Antibody recognition of an XRE family transcriptional regulator

The surface covered by the antibody lay across several helices of the target, an XRE family transcriptional regulator, and the loops between them. It mixed small aliphatic side chains with glutamines, glutamates and exposed backbone groups, offering both nonpolar packing and hydrogen bonds. The binder was an Fv, a pair of heavy-chain and light-chain variable domains. Every structure and binding outcome described here came from prediction, and none was measured.

Target sequence: MARISSPASEHIGARITAVRKSQHMTVDQLGVASRIDSSNIRSYESGRALMSLPSLVRIAEALGVEAGQLLDGVTSQMFGR

Starting Fv: VH: QVQLVQSGAEVKKPGSSVKVSCKASGGTLITYGVSWVRQAPGQGLEWMGGIIRILGTINYAQKFQGRVTITADESTSTAYMELSSLRSEDTAVYYCARSRDEFRPGSADYWGRGTLVTVSS VL: DIQMTQSPSTLSASVGDRVTITCRASEGFIGWLAWYQQKPGKAPKLLIYKTSKLQSGVPSRFSGSRSGTEFTLTISSLQPDDFATYYCQQANFSSTTFGGGTKVEIK

Residues are numbered sequentially along each chain, not by an antibody scheme. In the starting model, light-chain I30 and W32 of CDR-L1 lay around target G64 and V65, while light-chain N92, F93 and S94 of CDR-L3 gathered at target Q23. Heavy-chain L55 and F103 rested on target V32 and A33, respectively, and heavy-chain R104 hydrogen-bonded to the backbone of target E61 and A62. Each mutant carried one swap and was compared with the current lead, initially this starting Fv.

1. Swapped into the starting Fv, light-chain I30R was predicted to impair binding severely. The isoleucine, in CDR-L1, had packed against target V65 while its backbone hydrogen-bonded to target Q69. With arginine, no reliable model of the complex emerged, so the new contacts could not be read. A long, charged side chain was probably a poor substitute for a compact hydrocarbon here, and isoleucine was retained.

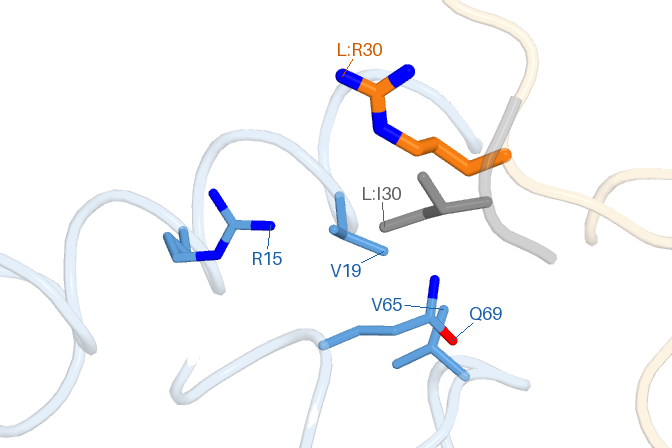
Light-chain I30R near target R15, V19, V65 and Q69, with the old side chain in gray, the new one in orange and target residues in blue, as in the other close-ups. These views use one predicted model apiece and draw its polar contacts as dashes; the discussion ignores those that don't recur across predictions.

2. The light-chain G31F mutant was a better predicted binder than the current lead. Glycine at this CDR-L1 position had only grazed target G64 and V65, whereas phenylalanine packed against target V19, Q23 and V65. Nearby, light-chain F29 gained contact with target A18, and light-chain I30 with target Q69. The ring appeared to cover a largely nonpolar patch that glycine had left unused. This mutant became the current lead.

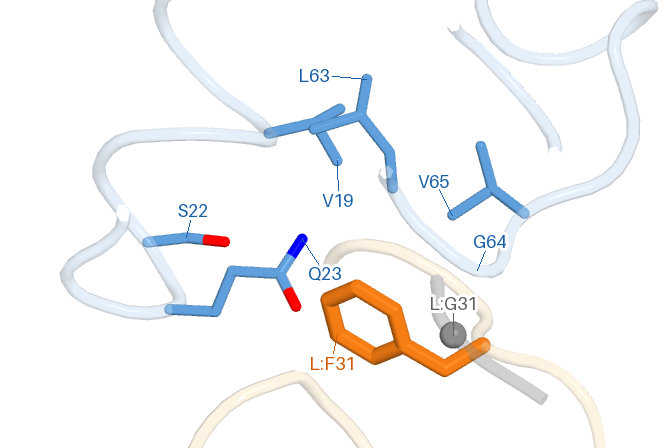
Light-chain G31F among target V19, S22, Q23, L63, G64 and V65.

3. The heavy-chain T57A mutant was expected to gain a great deal of affinity. Threonine, in CDR-H2, had made no persistent contact with the target, and alanine merely brushed target Q29. Elsewhere, the backbone of heavy-chain L55 gained a hydrogen bond to Q29 and light-chain S94 packed on target Q23, while heavy-chain R104 lost its bond to the target E61 backbone. The benefit was probably indirect, with a smaller side chain letting the loop settle against Q29. The swap was carried forward with G31F in the new lead.

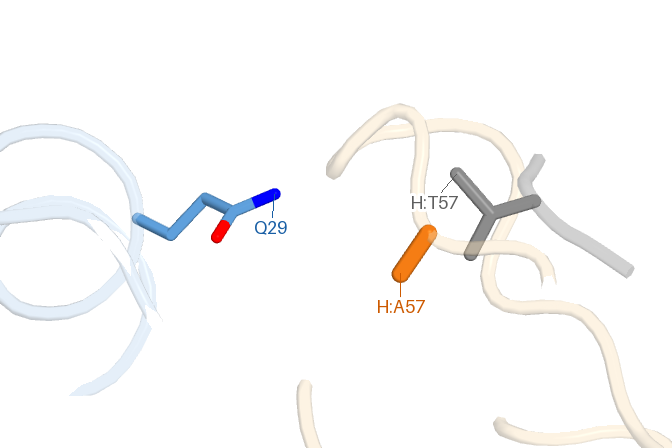
Heavy-chain T57A beside target Q29.

4. In the light-chain N92G mutant, the modelled interaction with the target was about as strong as before. Asparagine had packed against target Q23 from CDR-L3, and glycine scarcely reached it. The backbone of light-chain S94 gained a hydrogen bond to Q23, while light-chain F93 lost contact with target Q29. Either these changes offset one another or the asparagine side chain had contributed little. The current lead was kept.

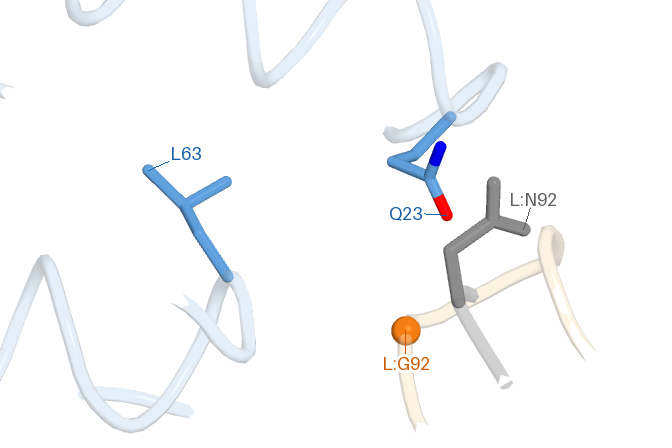
Light-chain N92G with target Q23 and L63.

5. The prediction for heavy-chain F103W was that it weakened binding. Tryptophan packed on target V32 and A33, just as phenylalanine had from this CDR-H3 position. Heavy-chain R104 regained its bond to the target E61 backbone, and light-chain R66 formed a salt bridge with target E66, which lost its hydrogen bond to light-chain W32. The larger ring found no new partner and may have shifted the Fv, although the contacts alone did not settle the cause. Phenylalanine stayed.

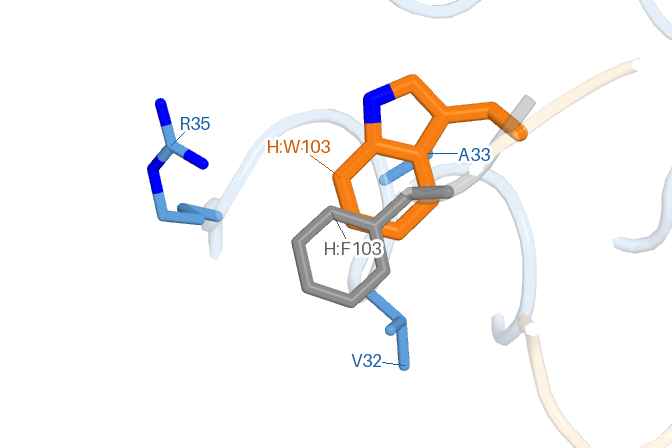
Heavy-chain F103W with target V32, A33 and R35.

6. Introduced into the current lead, light-chain F93S sharply impaired predicted binding. This CDR-L3 phenylalanine had packed across target Q23, M25 and Q29, with its backbone hydrogen-bonded to Q23. The serine mutant could not be placed on the target with confidence. Serine has the same backbone groups, so the likely deficit was the broad nonpolar face that had covered the methionine and the flanking glutamines.

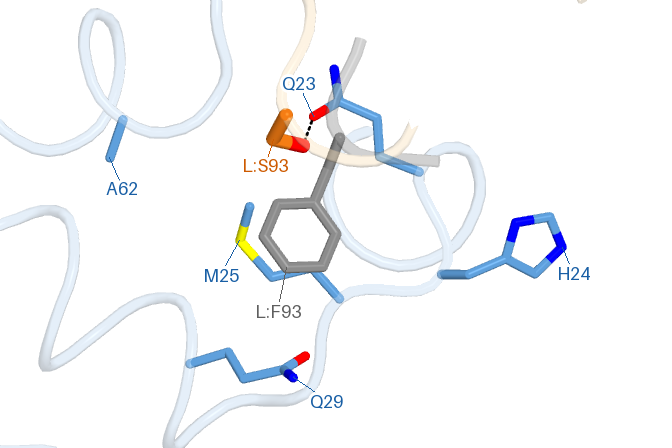
Light-chain F93S with target Q23, H24, M25, Q29 and A62.

7. The light-chain N92Q mutant was modelled as a far worse binder than the current lead. Glutamine kept the amide of the asparagine that had rested on target Q23 and added only a methylene group, yet no dependable binding geometry was found. Since glycine had been tolerated, the position seemed to accept a loss of bulk but not extra length. Crowding was a plausible cause, though there were no contacts to confirm it.

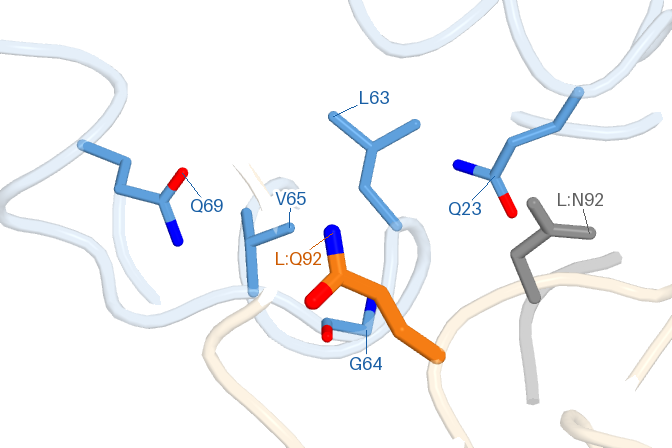
Light-chain N92Q, with the mutant laid onto the earlier design's pose, near target Q23, L63, G64, V65 and Q69.

8. The light-chain W32G mutant was expected to lose affinity. The CDR-L1 tryptophan had packed on target E61, G64 and V65, hydrogen-bonded to target E66, and made a backbone-to-backbone hydrogen bond with G64. Glycine held none of these steadily. Light-chain F29 also left target A18, V19 and S22, while light-chain I30 picked up target V19 and V65 and heavy-chain R104 met target L63. The indole thus appeared to position its whole loop, and the replacement contacts did not make up for it.

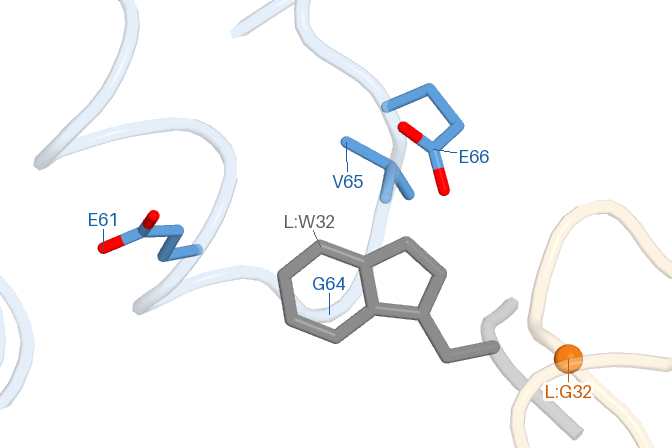
Light-chain W32G with target E61, G64, V65 and E66.

9. In the heavy-chain F103G mutant, the computed interaction was greatly weakened. Packing on target V32 and A33 disappeared with the ring. Target Q29 also lost its contacts with heavy-chain L55 and light-chain F93, and light-chain S94 no longer bonded to the target Q23 backbone. Taken with the tryptophan mutant, this suggested that a ring of phenylalanine's size seated CDR-H3 on the helix and steadied the neighbouring loops.

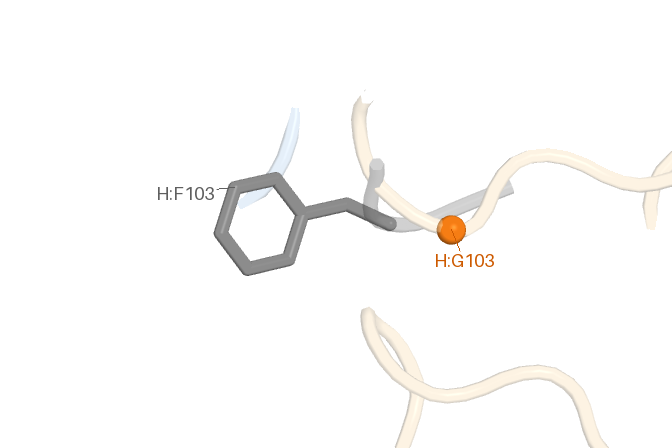
Heavy-chain F103G, with the old binder laid onto the new pose and no target residue close enough to be drawn.

10. Light-chain W32E, by prediction, weakened binding drastically. Like glycine, glutamate kept no stable contact where tryptophan had spanned target E61, G64, V65 and E66. Light-chain F29 lost target A18 and S22, and the light-chain I30 backbone lost its hydrogen bond to target Q69. Besides removing the indole, the swap put a negative charge near the target glutamates, and repulsion may explain why it fared worse than glycine.

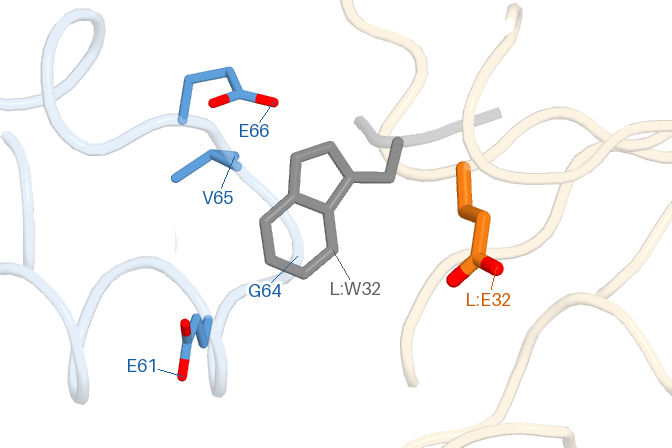
Light-chain W32E with target E61, G64, V65 and E66.

11. Placed in the current lead, light-chain I30L reduced predicted binding. Leucine preserved the backbone hydrogen bond to target Q69 but lost the packing that isoleucine had made against the same residue. The two side chains are isomers, branched at different carbons, so the difference pointed to shape rather than hydrophobicity. Isoleucine remained.

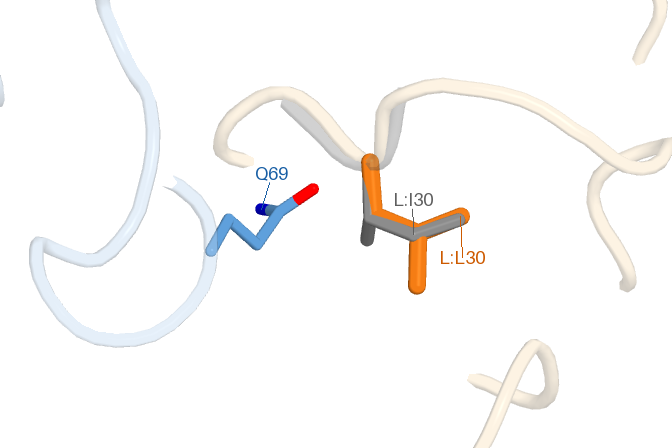
Light-chain I30L beside target Q69.

12. The light-chain F93M mutant was a weaker predicted binder than the current lead. Methionine retained the backbone hydrogen bond to target Q23 and the packing on target M25, but no longer packed on Q23 or target Q29. It did less harm than serine, presumably because it was still sizeable and nonpolar, yet a narrow, flexible chain did not cover the same area as a flat ring.

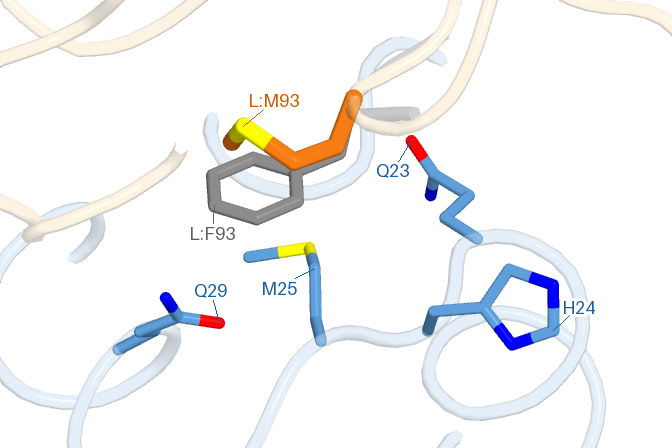
Light-chain F93M with target Q23, H24, M25 and Q29.

13. The light-chain I30F mutant was expected to lose much of its affinity. Phenylalanine kept isoleucine's packing and backbone hydrogen bond with target Q69, so the local contacts did not explain the loss. Farther away, hydrogen bonds broke between heavy-chain L55 and target Q29 and between light-chain W32 and target E66, and light-chain F29 left target S22. Heavy-chain I54 gained packing on target V32, and the heavy-chain R104 bond and light-chain R66 salt bridge seen with F103W reappeared. The bulkier ring may have nudged the whole Fv into a poorer fit.

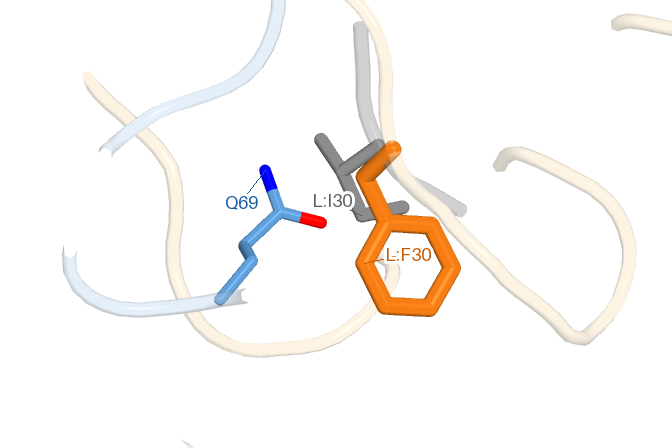
Light-chain I30F beside target Q69.

14. In the light-chain F31Q mutant, the modelled interaction was much weakened. Where phenylalanine had packed on target V19, Q23 and V65, glutamine only skimmed target S22, Q23, L63, G64 and V65. Light-chain F29 lost its packing on S22, and light-chain S94 its packing on Q23. As glycine had also been inferior here, the site seemed to require a broad nonpolar surface, which a polar amide could not supply. Phenylalanine was retained.

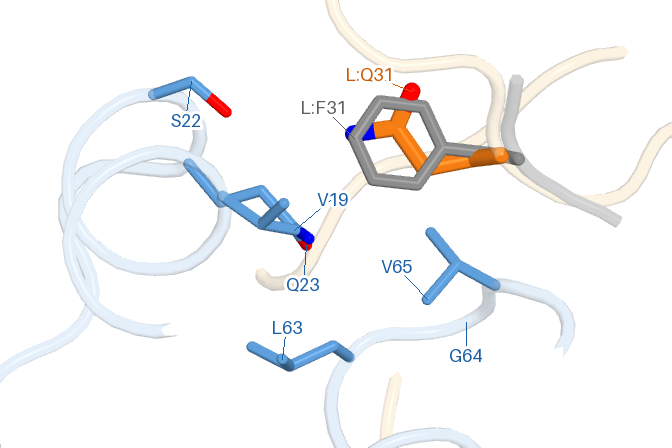
Light-chain F31Q among target V19, S22, Q23, L63, G64 and V65.

15. The forecast for light-chain S94H was weaker binding. Serine, in CDR-L3, had hydrogen-bonded to the target Q23 backbone and packed on Q23 and target H24. Histidine bonded to the backbone of both but packed only on H24, and heavy-chain R104 again reached the target E61 backbone. The added hydrogen bonds brought no net gain, perhaps because the smaller serine sat more closely against Q23. The swap was not kept.

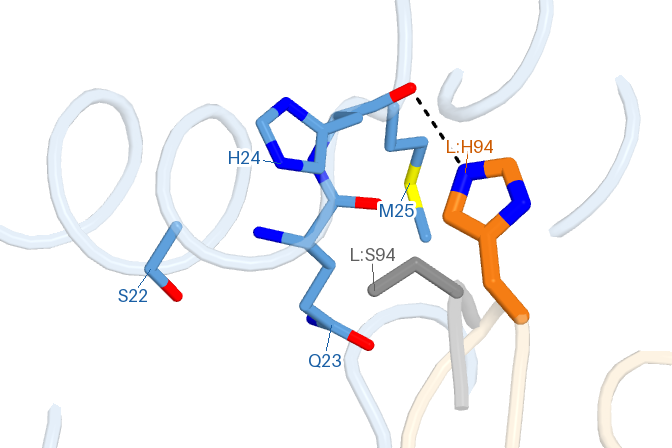
Light-chain S94H with target S22, Q23, H24 and M25.

16. Swapped into the current lead, light-chain F93G was predicted to impair binding severely. Removing the ring that had covered target Q23, M25 and Q29 left no trustworthy model of the complex, as had happened with serine. Glycine may also have loosened the loop, but the series as a whole implicated side-chain coverage, with methionine a partial substitute and the small residues inadequate.

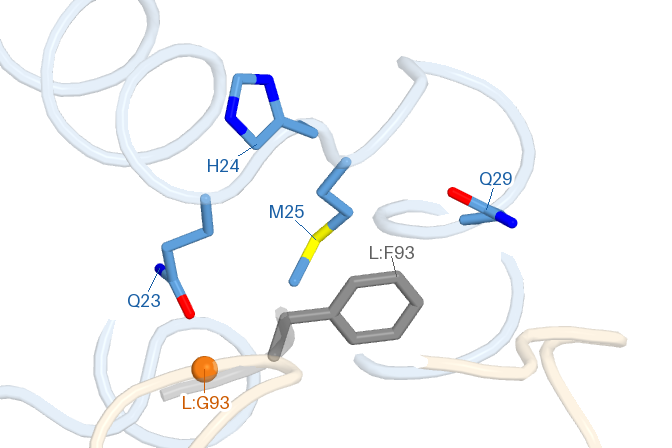
Light-chain F93G, with the mutant laid onto the earlier design's pose, near target Q23, H24, M25 and Q29.

The best design overall was mutant 3, which combined light-chain G31F with heavy-chain T57A. It had a confidently modelled interface and was predicted to bind far better than the starting Fv.

Final Fv: VH: QVQLVQSGAEVKKPGSSVKVSCKASGGTLITYGVSWVRQAPGQGLEWMGGIIRILGAINYAQKFQGRVTITADESTSTAYMELSSLRSEDTAVYYCARSRDEFRPGSADYWGRGTLVTVSS VL: DIQMTQSPSTLSASVGDRVTITCRASEGFIFWLAWYQQKPGKAPKLLIYKTSKLQSGVPSRFSGSRSGTEFTLTISSLQPDDFATYYCQQANFSSTTFGGGTKVEIK

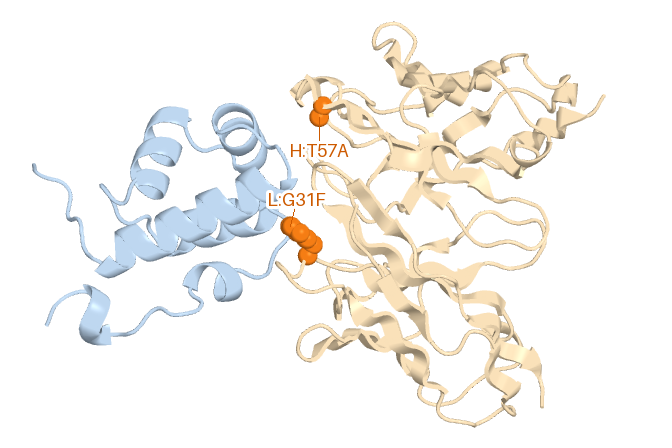
The whole final complex, with the target in pale blue, the binder in pale orange and the side chains that differ from the start as orange spheres.

For this target, the predictions favored an interface carried by aromatic side chains: light-chain F31 on target V19, Q23 and V65; light-chain W32 along target E61, G64, V65 and E66; light-chain F93 across target Q23, M25 and Q29; and heavy-chain F103 on target V32 and A33. Around these rings they favored compact residues, namely isoleucine at light-chain 30, asparagine or glycine at light-chain 92, serine at light-chain 94 and alanine at heavy-chain 57. They argued against replacing the rings with small or polar residues, placing an acid near target E61 and E66, and adding bulk at light-chain 30, 92 or 94 or heavy-chain 103. Extra hydrogen bonds or salt bridges were no guarantee of better predicted binding when existing contacts were lost along the way.